Student: How does an antibody grip a surface that offers little more than alanine methyl groups, exposed loop backbone and scattered charges? That is the problem at this site on a bacterial carboxymuconolactone decarboxylase family protein.

The target is: MHEHLPDIYVSFRDRFGAVAAQQDALASAVDAAGPLDAKTTRLVKLGIAVGAQAEGAVRSNVRKALDAGATVAEIEQVILLGLTTRGFPAVVAAWQWMNDVVGERR

The starting Fv, numbered sequentially along each chain, is: VH: QVQLQESGPGLVKPSETLSLTCAVSGHSIDIFSALGWIRQPPGRGLEWIGSIYYGGTTKTNPSLKSRATISVDTSKNQFSLKLNSVTAADTAVYYCARHKPGSRAFGYWGQGTLVTVSS VL: DIQLTQSPSFLSASVGDRVTIICRASQGIELQLAWYQQKPGKAPKLLIYAASSLESGVPSRFSGSGSGTEFTLTISSLQPEDFATYYCQQGWNFPLTFGQGTKVEIK

A model of the two together, with the target as the first chain:
Amino acid sequence: MHEHLPDIYVSFRDRFGAVAAQQDALASAVDAAGPLDAKTTRLVKLGIAVGAQAEGAVRSNVRKALDAGATVAEIEQVILLGLTTRGFPAVVAAWQWMNDVVGERR
Amino acid sequence: QVQLQESGPGLVKPSETLSLTCAVSGHSIDIFSALGWIRQPPGRGLEWIGSIYYGGTTKTNPSLKSRATISVDTSKNQFSLKLNSVTAADTAVYYCARHKPGSRAFGYWGQGTLVTVSS
Amino acid sequence: DIQLTQSPSFLSASVGDRVTIICRASQGIELQLAWYQQKPGKAPKLLIYAASSLESGVPSRFSGSGSGTEFTLTISSLQPEDFATYYCQQGWNFPLTFGQGTKVEIK
Repeated sequence: MHEHLPDIYVSFRDRFGAVAAQQDALASAVDAAGPLDAKTTRLVKLGIAVGAQAEGAVRSNVRKALDAGATVAEIEQVILLGLTTRGFPAVVAAWQWMNDVVGERR
Repeated sequence: QVQLQESGPGLVKPSETLSLTCAVSGHSIDIFSALGWIRQPPGRGLEWIGSIYYGGTTKTNPSLKSRATISVDTSKNQFSLKLNSVTAADTAVYYCARHKPGSRAFGYWGQGTLVTVSS
Repeated sequence: DIQLTQSPSFLSASVGDRVTIICRASQGIELQLAWYQQKPGKAPKLLIYAASSLESGVPSRFSGSGSGTEFTLTISSLQPEDFATYYCQQGWNFPLTFGQGTKVEIK
């Protein structure tokens, strides 16, 4: 990469604003479709992101889980559940990303 | 046209149980239905009491300290609220409502029924 | 619990005015905000859900915007039937909570 660009996520949303708006509406509907509270929803989404090894999604869902009242211990447990489902490299990566987010919020 | 109508006693004595039923017409209570109770004390704002989801899962406002029970009877297309151990603070207009599908907003409301808690 | 604070609590306006009501959440609620209109002696009526989605049958002069912690209901040209109390409601987490209301009266 030879130029500084906005975060690729931000750039994608800017370029495809109408698509991003529909994606936001879908996310809202999914989150509101049932009785799972915000904390449980974010911890489940965190688990999915850990399994996918999706750095941005892990960081985002750690922030959102903390905002929804999840403790660092609960978030660590969700990440550790990846050991028996996804494997050690995925867990260590997610744990690093979690520590980065927790450090930023101090 | 989905319509909701509350019914029940308008006057309840302190320490007794407030019991209301909401009849739903124009649509069956089904797997996409989430139903709720909201109250409004005279001259005050709205307070969510609780909601019930298909299969019987309920969410209730912790401010009511487990005094509220919400149930559904799909064979009668009705759902109900029981509120134990009422006091004058429970005097309010009580609304039943249906959540908009895919939302926690309330798309359909009953007309409301005033329940007064008085000796 | 998520507290919603509406501004102003009371508003006096004339027919034809542009009216703006603000709802602020005590924490981020993403797009999980609804707006209701309530007239005296009547049940609330849903106007806006998911921050900006207009409910079917609601006039297009009503619009919603915002995300996260600050949300706005706008009435572009106030009509006589719009004098009412307006409430916001969050759906992001239980318990579901409402703002304290904004009463819009005729000047």

Tutor: The site spans helical stretches and a loop from target A33 to D37. None of these binders has been made or assayed, so every structure and binding effect is a prediction. Each mutant is compared with the reference, the best design so far.

Student: Does light-chain N93R weaken predicted binding?

Tutor: Yes, greatly. N93, in CDR-L3, rests against target A38 and hydrogen-bonds to its backbone. Arginine may be too long for that close fit, but the mutant cannot be placed reliably, so its contacts are unknown.

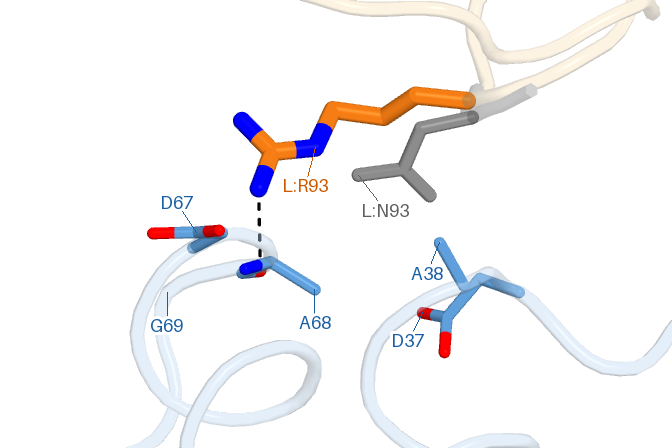
Light-chain N93R near target D37, A38 and A68, with the old side chain gray, the new one orange and target residues blue. Throughout, dashed lines are the polar contacts of just the one model drawn; some don't hold up in repeat predictions, and the text doesn't count them.

Student: Light-chain E30W with N93S: keep or toss?

Tutor: Toss; predicted binding falls sharply. E30, in CDR-L1, forms salt bridges with target R42 and K64, which tryptophan cannot do, and serine may fall short of target A38. The pose is uncertain, and either substitution could be responsible.

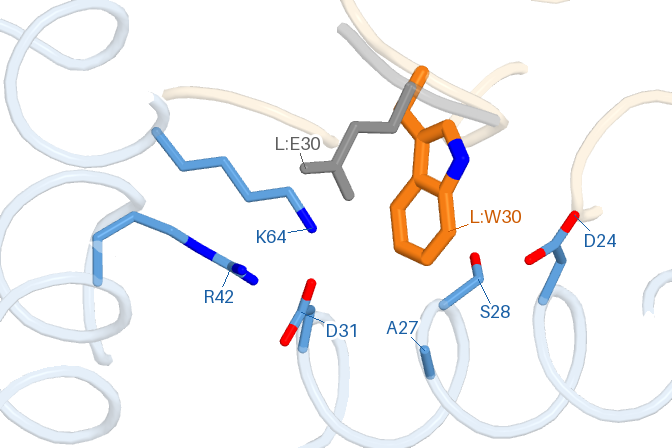
Light-chain E30W near target D31, R42 and K64.

Student: Is heavy-chain R104Y with light-chain F94V worth synthesizing, going by predicted affinity?

Tutor: No, it is predicted to bind far worse. R104, in CDR-H3, hydrogen-bonds to the backbone of target D31, G34 and L36, while light-chain F94 lies against target P35 and D37. Tyrosine has fewer donors and valine less surface, though no dependable pose shows which matters.

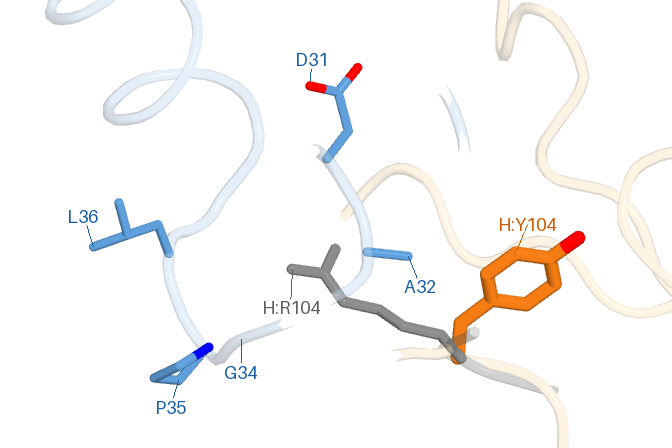
Heavy-chain R104Y, laid onto the earlier design's pose, near target D31, G34 and L36.

Student: Would heavy-chain K59R be a step backward?

Tutor: No, the prediction is more like standing still. Both residues hydrogen-bond from CDR-H2 to the backbone of target P35, although arginine loses lysine's packing there. Either long, positive donor seems to serve, and the reference keeps lysine.

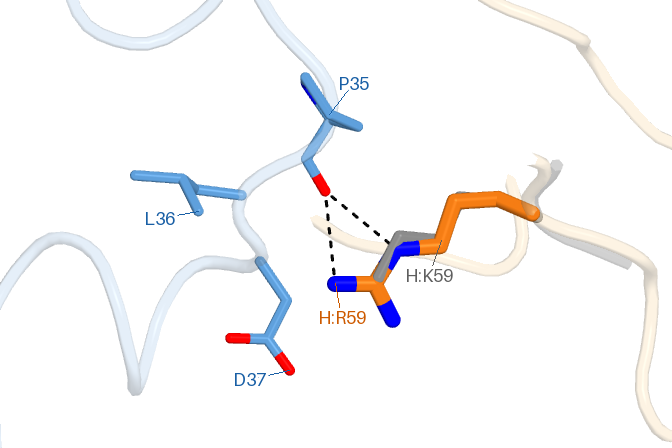
Heavy-chain K59R beside target P35, L36 and D37.

Student: Are light-chain Q27H and E30K expected to make a weaker binder?

Tutor: Yes, a much weaker one by prediction. Light-chain Q27 only grazes target D67. Reversing the charge of E30 removes its clash with target D31 but would confront target R42 and K64 with another positive group. That is a plausible cause, though the substitutions are paired and the pose is unresolved.

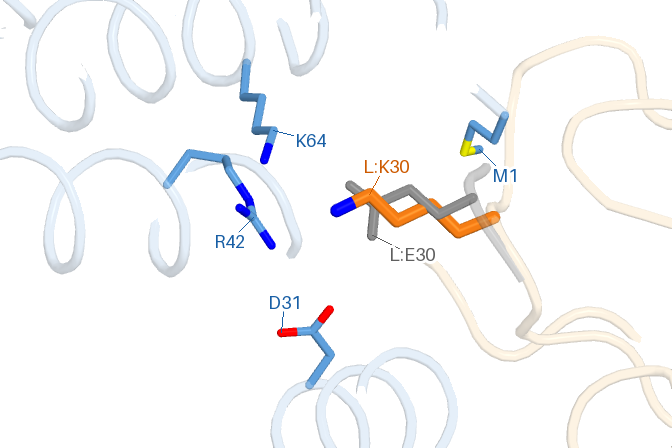
Light-chain E30K near target D31, R42 and K64.

Student: Heavy-chain G102F: keep or toss?

Tutor: Keep; predicted binding improves. This CDR-H3 glycine hardly reaches target S28, A29 and A32, whereas phenylalanine settles against target A29 and A33. Small alanines probably leave room for a broad ring to cover their methyl groups. This mutant becomes the reference.

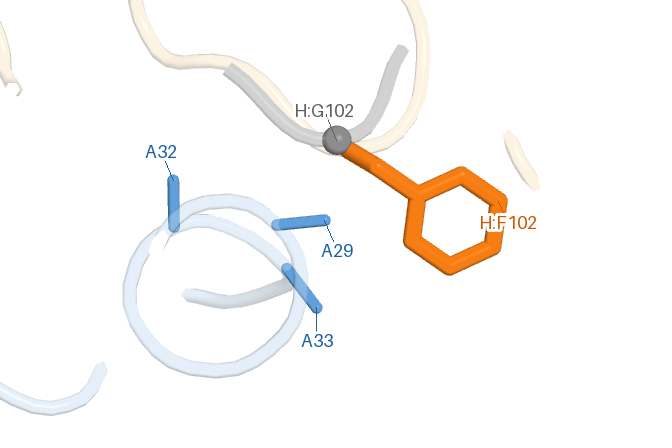
Heavy-chain G102F beside target A29, A32 and A33.

Student: Is heavy-chain T57D with S103K worth making?

Tutor: No, it is expected to bind far worse. T57 in CDR-H2 contacts target P35, and S103 in CDR-H3 brushes target A32. Both substitutions bring charge toward nonpolar groups, which may be costly, but there is no trustworthy pose to confirm it.

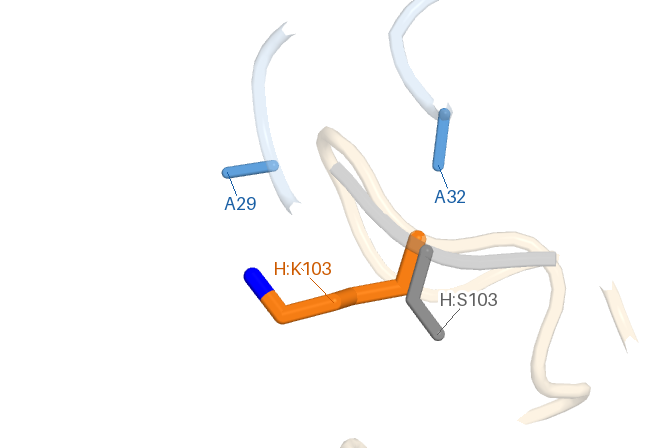
Heavy-chain S103K near target A29 and A32.

Student: Would heavy-chain K59Q with F102I be a step backward?

Tutor: Yes, a large one in the prediction. Q59 keeps the hydrogen bond to target P35 but loses the packing, and I102 reaches target A29 but no longer A33. K59R shed the same packing harmlessly, so the lost charge or the lost ring seems a likelier cause.

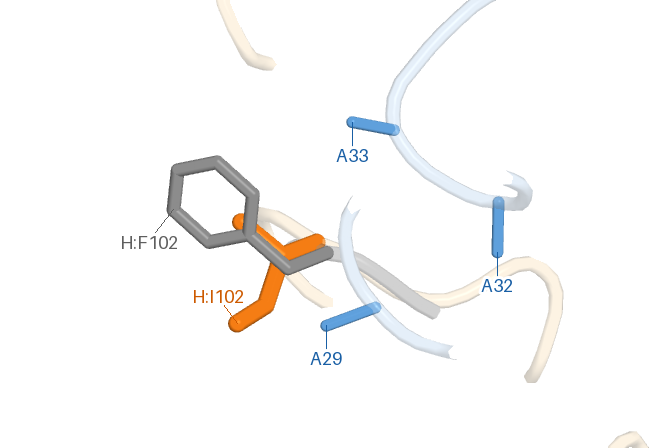
Heavy-chain F102I beside target A29, A32 and A33.

Student: Does light-chain N93V weaken computed binding?

Tutor: Yes, as modelled. Valine cannot make asparagine's hydrogen bond and only skims target A38. Neighboring light-chain W92 also leaves target A68 for D31 and R42. That backbone bond may help hold CDR-L3 in place.

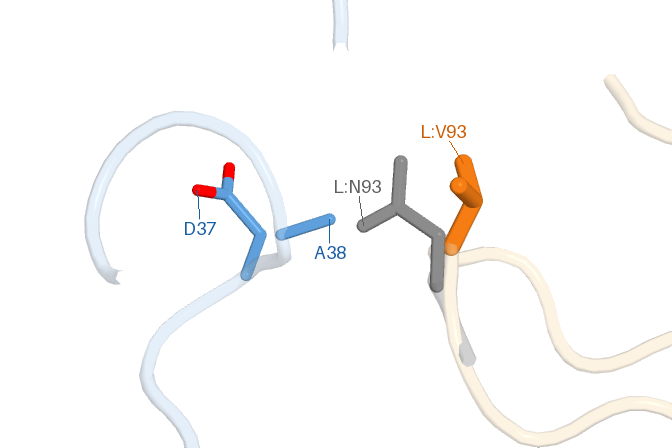
Light-chain N93V beside target D37 and A38.

Student: Heavy-chain Y53D with S103R: keep or toss?

Tutor: Toss; computed binding is much worse. Y53, in CDR-H2, covers target G34 and P35, as a ring is well suited to do. Aspartate removes that ring, while arginine adds bulk and charge near target A32. The mutant's placement is unclear, and I cannot separate the two effects.

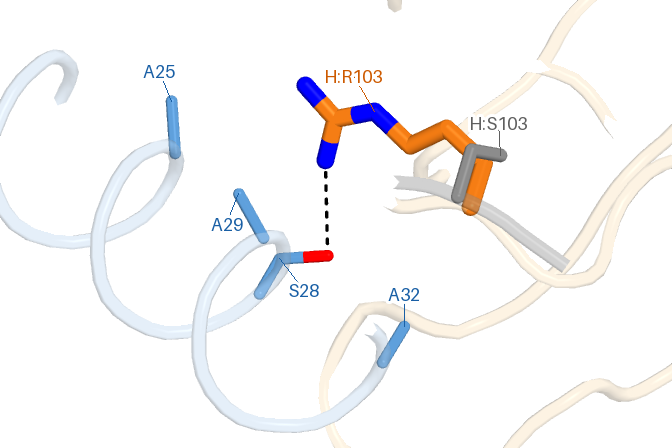
Heavy-chain S103R near target S28, A29 and A32.

Student: Is light-chain W92Y with N93D worth synthesizing?

Tutor: Yes, it is predicted to bind better, and it becomes the reference. Y92 stays against target A38 but gives up A68. D93 retains both the packing and the backbone hydrogen bond at target A38, despite a like charge nearby on target D37. Aspartate's resemblance to asparagine may preserve the fit, but the contacts do not explain the gain.

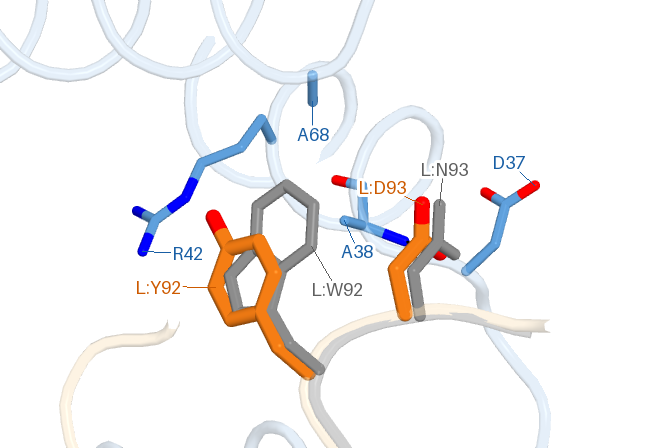
Light-chain W92Y and N93D near target D37, A38, R42 and A68.

Student: Would heavy-chain L35D with light-chain Q32L be a step backward?

Tutor: No, a predicted step forward, and both enter the reference. Light-chain L32, in CDR-L1, trades glutamine's hydrogen bonds to target S28 for packing against target S28 and A32. Light-chain E30 and the backbone of light-chain L31 now bond to that serine, and L31 also reaches target A25. Leucine may let the loop sit more snugly. Heavy-chain position 35, in CDR-H1, has no lasting target contact either way, but could contribute indirectly.

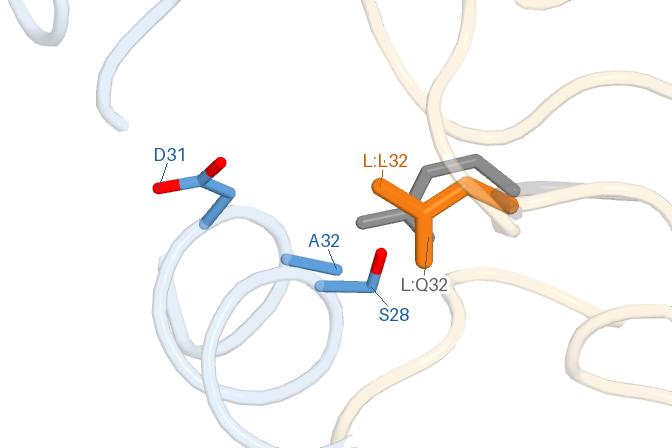
Light-chain Q32L beside target S28, D31 and A32.

Student: Are heavy-chain F102V and light-chain Y92I predicted to make a weaker binder?

Tutor: Yes, the prediction is weaker. V102 still meets target A29 and A33, while I92 only brushes target D31 and A38, where tyrosine sat firmly against A38. Smaller branched side chains probably cover less than rings do, though either swap could account for the loss.

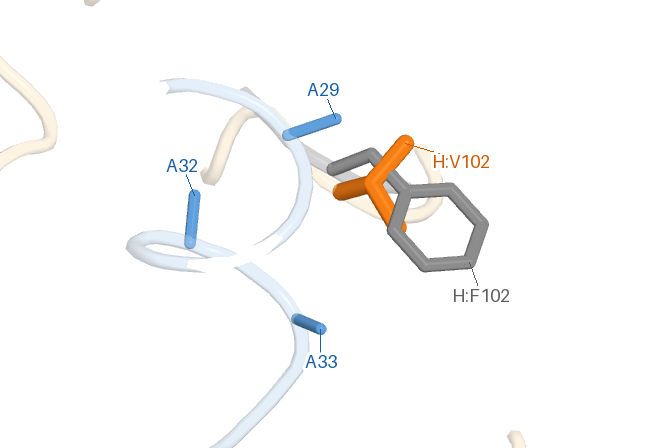
Heavy-chain F102V beside target A29, A32 and A33.

Student: Light-chain L32Q with Y92W: keep or toss?

Tutor: Toss; restoring these starting residues lowers predicted binding. Q32 regains its bonds to target S28, W92 contacts target A38 and R42, and light-chain E30 recovers its salt bridge with target K64. But light-chain E30 and L31 lose their bonds to S28, and L31 shifts from target A25 to S28. This supports the leucine and tyrosine as a pair, without isolating either.

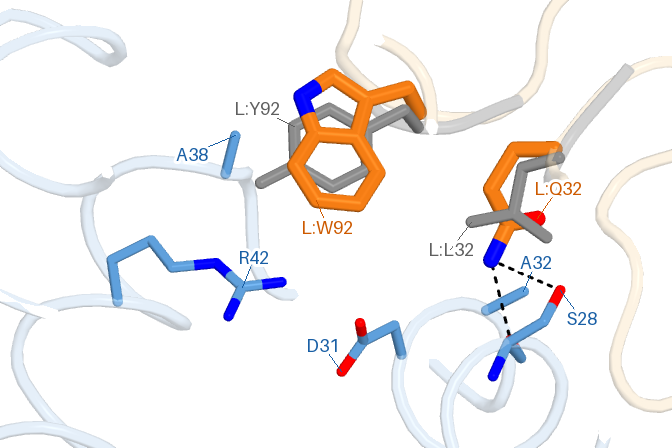
Light-chain L32Q and Y92W near target S28, A32, A38 and R42.

Student: Is heavy-chain T57M with light-chain D93I worth making?

Tutor: No, it is expected to bind far worse. M57 still contacts target P35 and I93 still contacts target A38, but the hydrogen bond to the A38 backbone is gone. That echoes N93V, although methionine may share the blame.

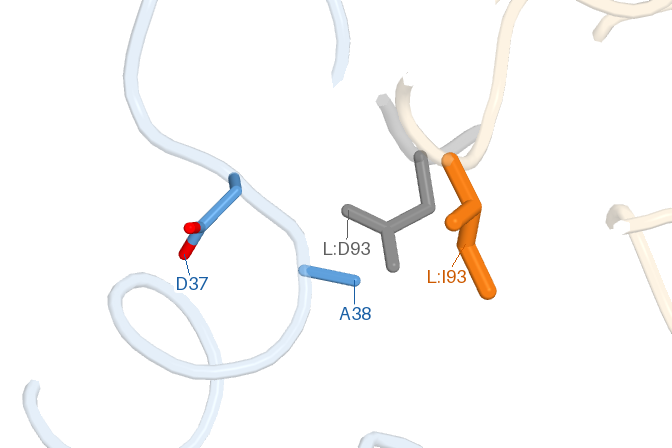
Light-chain D93I beside target D37 and A38.

Student: Would heavy-chain R104M be a step backward?

Tutor: Yes, modelled binding worsens greatly. Methionine keeps the packing against target A32 but loses the hydrogen bonds to target D31, G34 and L36. As this substitution comes alone, it suggests that arginine's guanidinium anchors the binder on the backbone carbonyls where the helix turns into the loop.

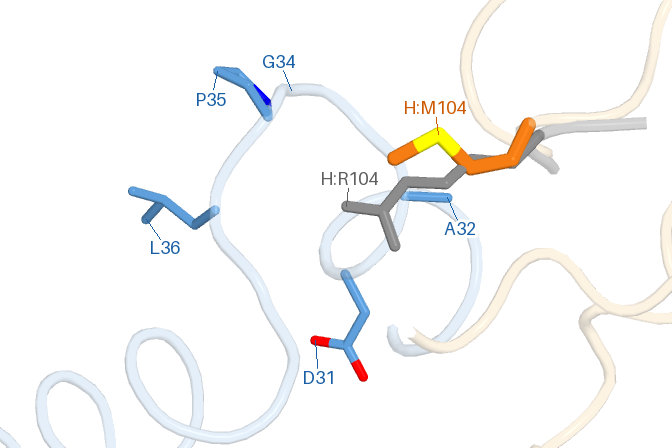
Heavy-chain R104M near target D31, A32, G34 and L36.

Student: Which design is best overall?

Tutor: The one carrying heavy-chain L35D and G102F with light-chain Q32L, W92Y and N93D. It is predicted to bind far better than the start, with moderate confidence in the modelled interface.

Its sequence is: VH: QVQLQESGPGLVKPSETLSLTCAVSGHSIDIFSADGWIRQPPGRGLEWIGSIYYGGTTKTNPSLKSRATISVDTSKNQFSLKLNSVTAADTAVYYCARHKPFSRAFGYWGQGTLVTVSS VL: DIQLTQSPSFLSASVGDRVTIICRASQGIELLLAWYQQKPGKAPKLLIYAASSLESGVPSRFSGSGSGTEFTLTISSLQPEDFATYYCQQGYDFPLTFGQGTKVEIK

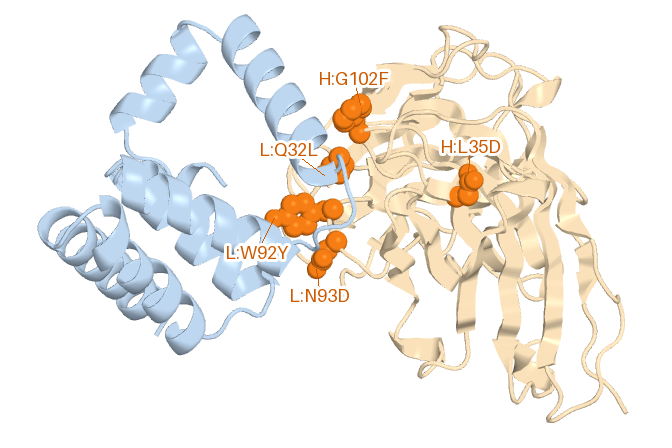
The final complex, with the target pale blue, the binder pale orange and side chains that differ from the start as orange spheres.

Student: So what does this target want from a binder?

Tutor: The predictions favor polar groups that reach its backbone, surrounded by nonpolar cover. Heavy-chain 104 wants arginine for target D31, G34 and L36. Light-chain 93 suits asparagine or aspartate for target A38, and heavy-chain 59 takes lysine or arginine for target P35.

For cover, the clearest gain is phenylalanine at heavy-chain 102, over target A29 and A33. Light-chain L32 and Y92 are favored together, against target S28, A32 and A38. The best design also keeps heavy-chain F32, Y53 and T57 and light-chain F94 along the target loop, and light-chain E30 paired with target R42, though none is varied alone.

The predictions argue against replacing the backbone-binding side chains with purely nonpolar ones, and against arginine at light-chain 93. On the weaker evidence of paired substitutions, they also discourage shrinking the aromatic rings to aliphatic side chains, removing the negative charge at light-chain 30, and adding charge at heavy-chain 53, 57 or 103.